The target was a zinc-ribbon domain-containing protein from Ellagibacter isourolithinifaciens.

Target sequence: MLAGFNDLATTHPDIAAMWHPRMNKRLKPTSVQAISRKSVWWRGECGHVYQMAVRDRVRAKPGYCPYCSGRKRPERPIRLG

Starting nanobody, numbered sequentially along the chain: QVQLVESGGSLVQPGGSLRLSCAASGRTSSILVRGWFRQAPGKEREFVAAISVKYGITNYADSAKGRFTLSRDNTKNTVYLQMNSLKPDDTAVYYCAAPTLEYDRGRDRGDTYWGQGTQVTVSS

The two are predicted to dock like this:
């Protein structure tokens, strides 16, 4: 894996933009490939925060969110930050 | 099921310019990034530059910055590496490469498609 060539931030910058800025600790979009099975934290344009494997996020529709689709109900207020 | 073909390598004098081309064929819709690597005799293959095919975003190795420019023609599925101010240290076989979303036999690796390479020689 080579950052700047085959990492998620380079191959899928639109997906990388949904990477949660604070909840992924040392994992960055430059440290994984789009096929990675690692489950990481995302923040959709809707504002919801959720966990999802990188490869599954890449395969999902850009606007997909488990909370907006009704598959999950928030257990507490959805806040960023 | 993607083929990459490089062309444009030749012998040039120091300070000269050369434009390399990489044409892609096959199932090119799966190719999101195209890059250039190079390998000089006795050295490891090293990254030179990459371009996001859809977004046009470029990444350059330090050795290439300011001298090399990547561009693309998506209607021809071709990327170009314009190399200026060439130095003897730029002598190498230049390879076009494209990462894929398909698994290699592991769970954590995608394959990379490689071209056959084109020789660039910078000699006085």
């Amino acid at each position: 894996m080579l950052a700047g060539f085959n990492d998620l931030a380079t191959t899928h910058p639109d997906i990388a933009a949904m990477w949660h800025p604070r909840m992924n600790k040392r994992l960055k979009p430059t440290s994984v490939q789009a096929i990675s099975r690692k489950s990481v934290w995302w923040r959709g344009e809707c504002g919801h925060v959720y966990q999802m494997a990188v490869r599954d996020r890449v395969r999902a529709k850009p606007g997909y969110c488990p909370y907006c689709s009704g598959r999950k109900r928030p257990e507490r207020p959805i806040r960023l930050g | 099921q993607v083929q990459l073909v490089e062309s444009g390598g030749s012998l040039v004098q120091p300070g000269g310019s050369l434009r390399l081309s990489c044409a892609a064929s096959g199932r090119t819709s799966s190719i999101l990034v195209r890059g250039w690597f190079r390998q000089a005799p006795g050295k490891e293959r090293e990254f030179v530059a990459a371009i996001s095919v859809k977004y046009g975003i470029t990444n350059y190795a330090d050795s290439a910055k300011g001298r090399f420019t990547l561009s693309r023609d998506n209607t021809k599925n071709t990327v170009y590496l314009q190399m200026n101010s060439l130095k003897p240290d730029d002598t190498a076989v230049y390879y076009c490469a494209a990462p894929t979303l398909e698994y290699d036999r592991g769970r954590d690796r995608g394959d990379t498609y490689w071209g056959q390479g084109t020789q660039v020689t910078v000699s006085s």

All structures and effects on binding described here were computed, not measured.

## Round 1

Pro99Asp, in the nanobody's CDR3, gave a poorer predicted binder than the starting design. Like proline, aspartate lay against target Phe5 and Asn6, and it added a hydrogen bond to Asn6. Contacts shifted elsewhere, with binder Leu32 leaving target His12 and binder Phe47 leaving target Leu2. Proline's rigid, nonpolar ring may suit the space beside Phe5 better than a charged group does. Pro99 stayed.

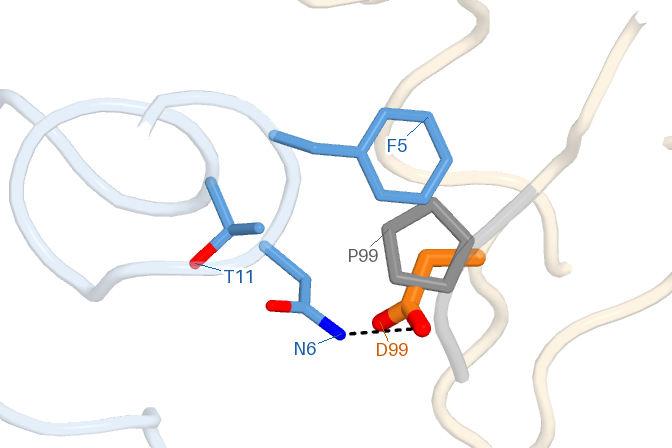
Pro99Asp beside target Phe5, Asn6 and Thr11, with the old side chain in gray, the new one in orange and target residues in blue. These views use one predicted model apiece and draw its polar contacts as dashes; the discussion ignores those that don't recur across predictions.

## Round 2

Ser52Asn, in CDR2, made the nanobody a better predicted binder. Serine had only grazed target Thr10, whereas asparagine hydrogen-bonded to the backbone of both Thr10 and Thr11. Its longer side chain probably brought a polar group within reach of this helical stretch. Binder Tyr55 also settled against target Asp14, although binder Tyr103 lost its hydrogen bond to target Arg55. This variant became the running best.

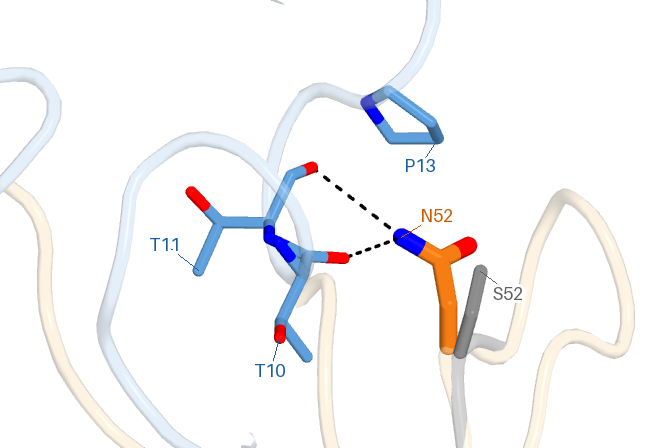
Ser52Asn with target Thr10, Thr11 and Pro13.

## Round 3

Gly35Ser in CDR1, Asn52Tyr in CDR2 and Asp111Val in CDR3 together produced a much poorer predicted binder. No reliable pose emerged, so the new contacts could not be read. Tyrosine replaced the amide that had bonded to the target backbone, and serine added a side chain close to target Phe5; Asp111 had made no lasting contact. The cause could not be isolated, and all three were dropped.

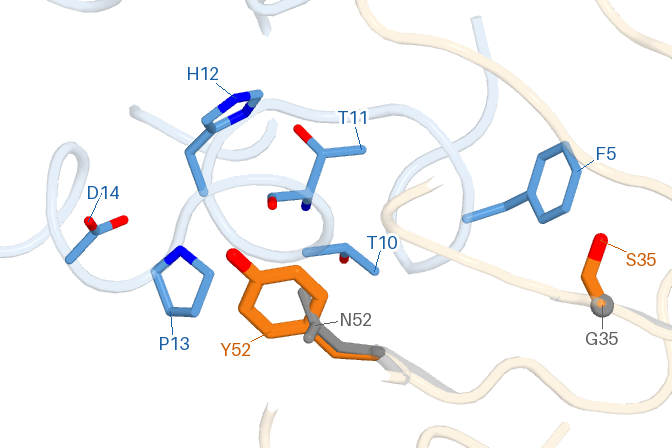
Asn52Tyr and Gly35Ser near target Phe5 and Thr10 to Asp14, with the variant laid onto the earlier design's pose.

## Round 4

With Arg34Met in CDR1, Ile57Arg in CDR2 and Gly110Gln in CDR3, the design was a better predicted binder. Position 34 stayed off the interface, and arginine rested on target Pro13 as isoleucine had. Where Gly110 had made no steady contact, glutamine hydrogen-bonded to the backbone of target Asn6 and lay against Gln33 and Ile35. Binder Asp108 also gained a salt bridge with target Arg59. The wider CDR3 contact may have helped, but no single mutation could be credited. All three entered the running best.

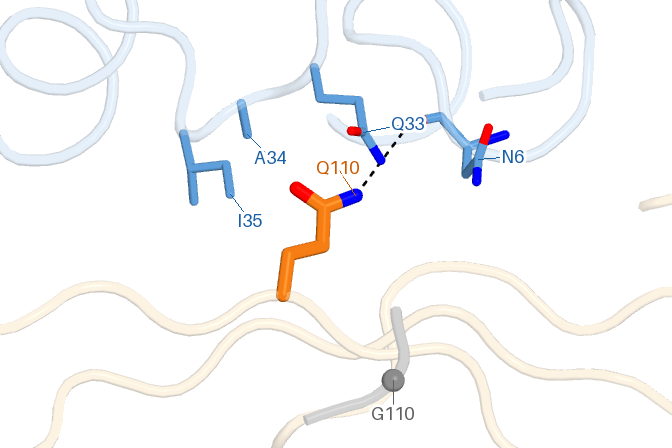
Gly110Gln with target Asn6, Gln33, Ala34 and Ile35, with the old binder laid onto the new pose.

## Round 5

Ala50Arg in CDR2, with Pro99His and Leu101Met in CDR3, yielded a much poorer predicted binder than the running best. Arginine reached the backbone of target Gly4 and pressed on Phe5 and Thr10, histidine kept proline's partners, and methionine lay more firmly on target Ala34 and Ile35. However, the binder's framework residues Phe37 and Phe47 both lost target Leu2. Extra bulk around Phe5 may have displaced that hydrophobic contact. None of the mutations was kept.

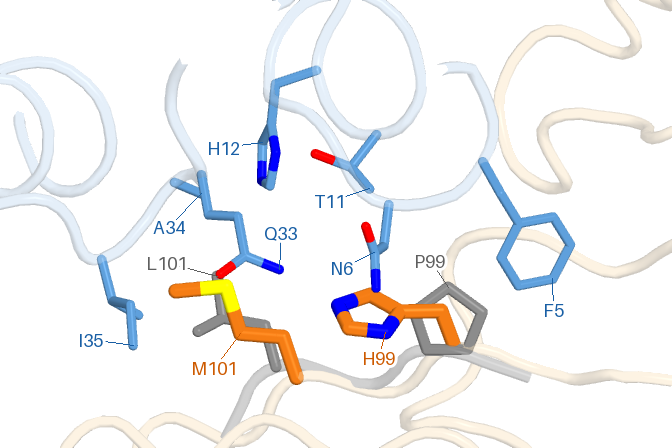
Pro99His and Leu101Met among target residues including Phe5, Asn6, Ala34 and Ile35.

## Round 6

A much poorer predicted binder came from combining Val33Tyr in CDR1, Asn52Leu in CDR2 and Tyr103Phe in CDR3. Tyr33 kept valine's contacts with target Phe5, Thr10 and Thr11 and added a hydrogen bond to the Phe5 backbone. Leu52 touched target Pro13 but could not make asparagine's hydrogen bonds, while Phe103 stayed on target Arg59 and added Val58. Binder Phe37 and Phe47 lost target Leu2, and Phe47 lost Phe5 too. These losses probably outweighed the gains, and the set was discarded.

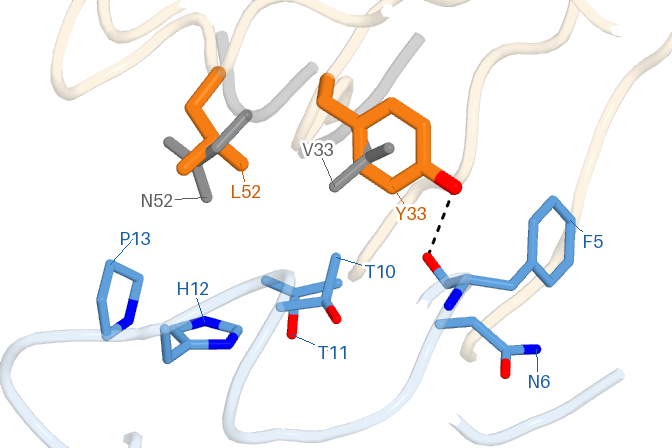
Val33Tyr and Asn52Leu with target Phe5, Asn6 and Thr10 to Pro13.

## Round 7

Gln110Glu left the design about as good a predicted binder as the running best. Glutamate stayed on target Ile35 but gave up Gln33 and the hydrogen bond to the Asn6 backbone, while binder Asn59 gained a hydrogen bond to target Thr10. Glutamine's extra contacts were apparently either minor or compensated. Gln110 was retained.

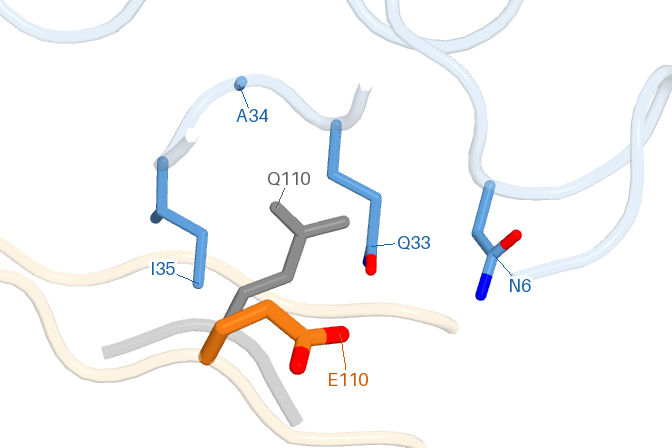
Gln110Glu with target Asn6, Gln33, Ala34 and Ile35.

## Round 8

Leu32Gly and Val33Asn in CDR1, plus Tyr103Glu in CDR3, made a much poorer predicted binder. It could not be placed on the target with confidence. Leu32 and Val33 had between them covered target Phe5, Thr10, Thr11 and His12, and Tyr103 had rested on target Arg59. Removing so much nonpolar surface at once was a plausible cause. The running best was unchanged.

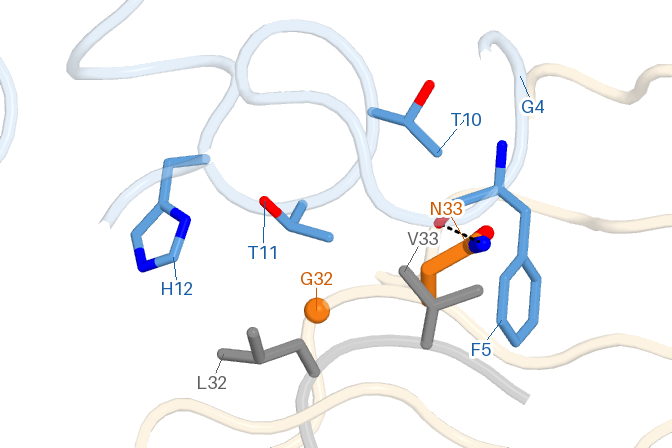
Val33Asn and Leu32Gly near target Gly4, Phe5, Thr10, Thr11 and His12.

## Round 9

Arg57Gly in CDR2, together with Ala98Ser and Asp108Glu in CDR3, resulted in a better predicted binder. Position 57 gave up target Pro13, and Ser98 brushed target Phe5 as lightly as alanine had. Glu108 kept aspartate's contact with target Ile35, but lay along Arg55 and formed its salt bridge there instead of with Arg59. The backbone of binder Gly106 now hydrogen-bonded to Arg59. Engaging both target arginines may have helped, though the mutations were not tested separately. All three were carried forward.

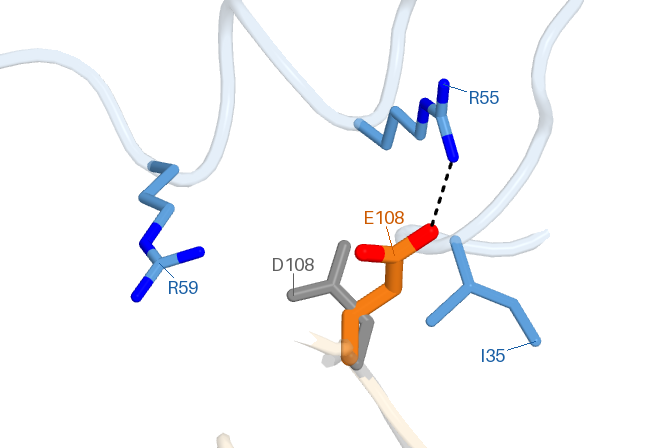
Asp108Glu with target Ile35, Arg55 and Arg59.

## Round 10

The variant with Val33Thr and Gly35Leu in CDR1 and Leu101Ile in CDR3 was a much poorer predicted binder. Its pose was too uncertain to assign contacts. Threonine introduced a hydroxyl where valine had met target Phe5, and leucine added bulk where glycine had just touched the same ring. Leu101 had made only glancing contacts. Disturbing the space around Phe5 was one possible explanation, and the mutations were dropped.

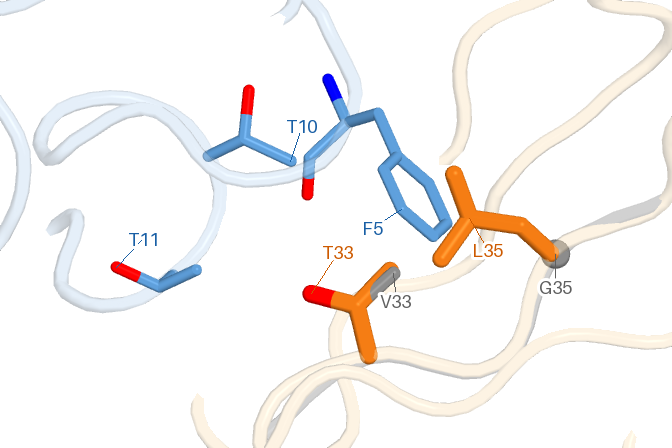
Val33Thr and Gly35Leu near target Phe5, Thr10 and Thr11, with the variant laid onto the earlier design's pose.

## Round 11

Leu32Thr in CDR1, Tyr55Val in CDR2 and Gln110His in CDR3 gave a much poorer predicted binder. Leucine had covered target Thr11 and His12, but threonine only skimmed Thr11. Tyrosine had lain on target Pro13 and Asp14 and hydrogen-bonded to Asp14, whereas valine scarcely reached Pro13. His110 kept only target Ile35, and binder Asn52 lost its bond to Thr11. The shorter side chains at 32 and 55 probably loosened the hold on this part of the target. None was adopted.

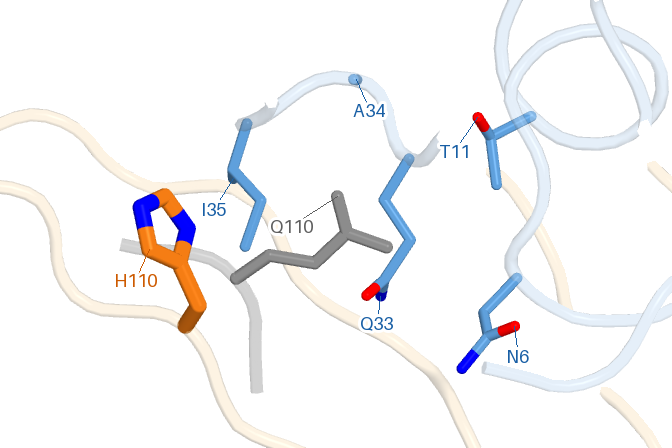
Gln110His with target Asn6, Thr11, Gln33, Ala34 and Ile35.

## Round 12

After Gln110Ser, the nanobody was neither a better nor a poorer predicted binder. Like glutamate in round 7, serine touched target Ile35 and lost both Gln33 and the hydrogen bond to Asn6. This time no other contact appeared, which suggested that glutamine's hydrogen bond contributed little. The running best kept Gln110.

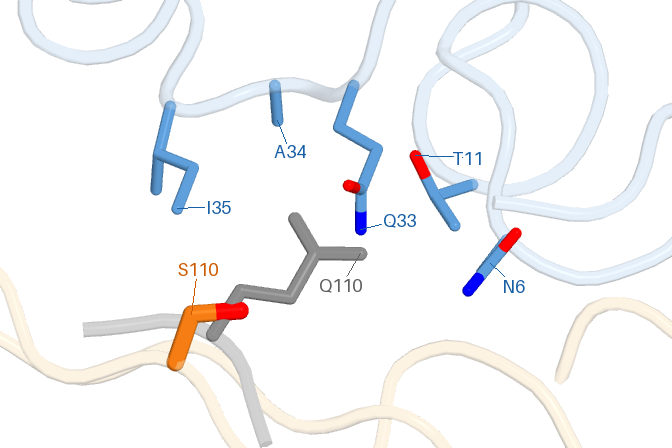
Gln110Ser with target Asn6, Thr11, Gln33, Ala34 and Ile35.

## Round 13

Combining Leu32Met in CDR1 with Ser98Leu and Pro99Leu in CDR3 led to a much poorer predicted binder. Methionine held target His12 but not Thr11. Leu98 remained barely in contact with target Phe5, and Leu99 met Phe5 and Asn6 as proline had. Binder Phe47 slipped from target Leu2 to Gly4, as in round 1, so replacing proline may again have changed how the nanobody sat. The variant was set aside.

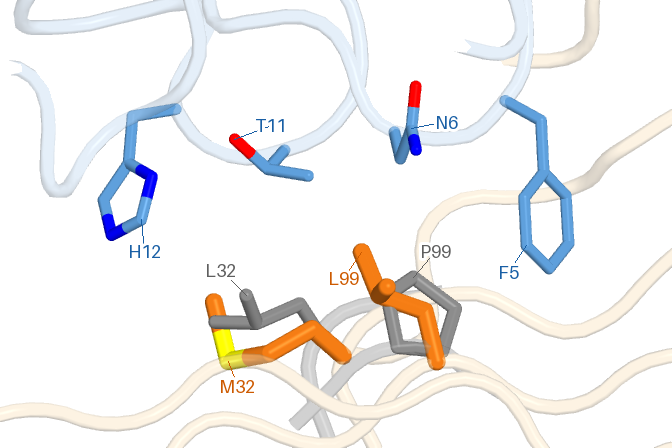
Pro99Leu and Leu32Met with target Phe5, Asn6, Thr11 and His12.

## Round 14

Three CDR3 mutations, Ser98Thr, Pro99Leu and Arg109Ile, made the design a poorer predicted binder. Positions 98 and 99 kept their partners, and position 109 lost a faint contact with target Ile35. Binder Phe47 again left target Leu2, while binder Leu32 and Tyr55 came off target His12 and Asp14, respectively. The pattern fitted a structural role for Pro99, although the other mutations may have contributed. The running best stood.

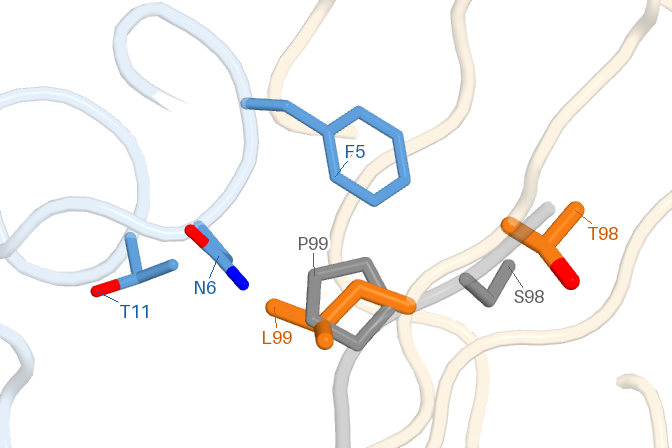
Pro99Leu and Ser98Thr with target Phe5, Asn6 and Thr11.

## Round 15

Asn52Ser and Ser98Ala, both returns to the starting residue, were combined with Arg105Tyr in CDR3 and gave a poorer predicted binder. Ser52 lost the hydrogen bonds to the backbone of target Thr10 and Thr11. Position 98 still only brushed target Phe5, and position 105 made no steady contact with either side chain. Since round 2 had isolated the benefit of asparagine, its removal was the likeliest cause. All three were rejected.

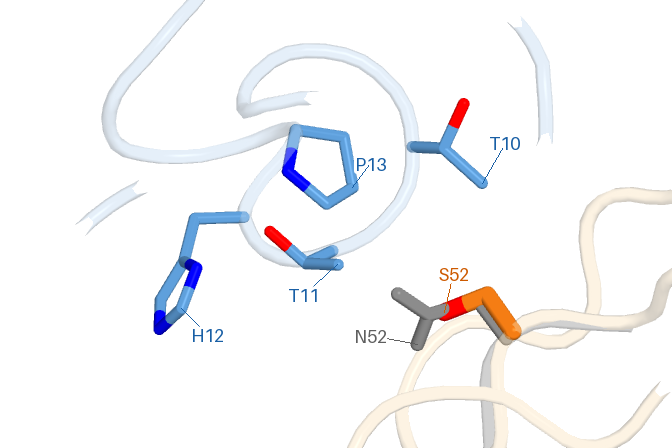
Asn52Ser with target Thr10, Thr11, His12 and Pro13.

## Round 16

Gly35Phe alone, in CDR1, produced a much poorer predicted binder. The new ring lay against target Phe5 and Thr10, far more contact than glycine had offered. Yet binder Val33 lost Phe5, and binder Phe37 and Phe47 lost target Leu2. Glycine probably left the room that Phe5 needed to sit among the surrounding residues, a reading consistent with the serine and leucine variants in rounds 3 and 10. Gly35 stayed.

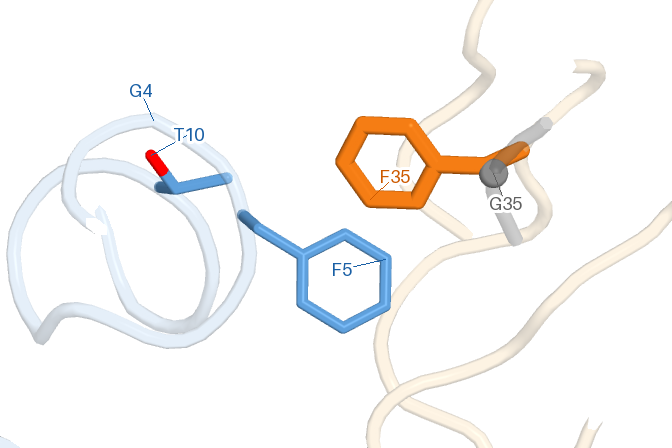
Gly35Phe with target Gly4, Phe5 and Thr10.

## Round 17

With Ser98Leu on its own, the nanobody was a poorer predicted binder. Both side chains only just touched target Phe5, so direct contacts did not explain the result. Elsewhere, binder Leu32 lost target His12, binder Gly106 lost its hydrogen bond to target Arg59, and binder Glu108 no longer lay along target Arg55. The larger residue may have reshaped CDR3 from its base. Ser98 was kept.

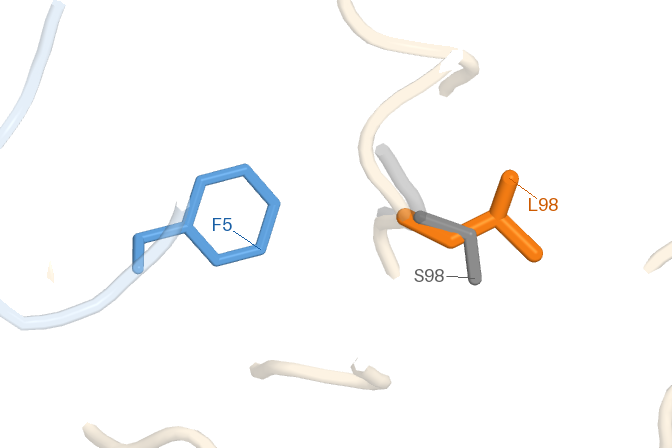
Ser98Leu beside target Phe5.

## Final design and what the target wants

The overall best was the round 9 design, which carried Arg34Met, Ser52Asn, Ile57Gly, Ala98Ser, Asp108Glu and Gly110Gln relative to the start. It was a much better predicted binder than the starting nanobody, with a confidently modelled interface.

Final sequence: QVQLVESGGSLVQPGGSLRLSCAASGRTSSILVMGWFRQAPGKEREFVAAINVKYGGTNYADSAKGRFTLSRDNTKNTVYLQMNSLKPDDTAVYYCASPTLEYDRGRERQDTYWGQGTQVTVSS

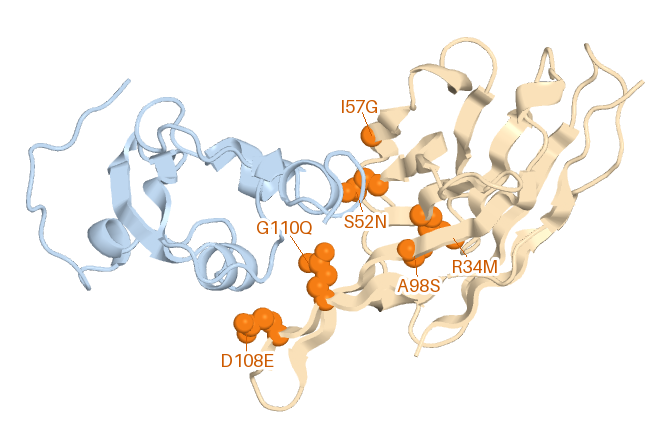
The whole final complex, with the target in pale blue, the binder in pale orange and the side chains that differ from the start as orange spheres.

The predictions favored a largely nonpolar pocket for target Phe5, lined by binder Val33, Phe37, Phe47, Ala97, Pro99 and Thr112, with the two framework phenylalanines also holding target Leu2. Single mutations supported keeping glycine at 35, proline at 99 and a small residue at 98.

Along target Thr10 to Asp14, the clearest preference was for binder Asn52, whose amide reached the target backbone. Hydrophobic Leu32 and aromatic, hydrogen-bonding Tyr55 completed that patch, though they were only changed in combinations. At target Arg55 and Arg59, the favored design offered acidic Glu108, the Gly106 backbone and the Tyr103 ring, none tested alone. Binder position 110 was tolerant, with glutamine, glutamate and serine all reaching target Ile35 and faring alike.

The predictions argued against adding bulk around target Phe5, removing the amide at binder position 52 and shrinking the side chains that covered target Thr11 to Asp14. Every variant in which binder Phe47 came off target Leu2 was a poorer predicted binder, even when it gained hydrogen bonds elsewhere.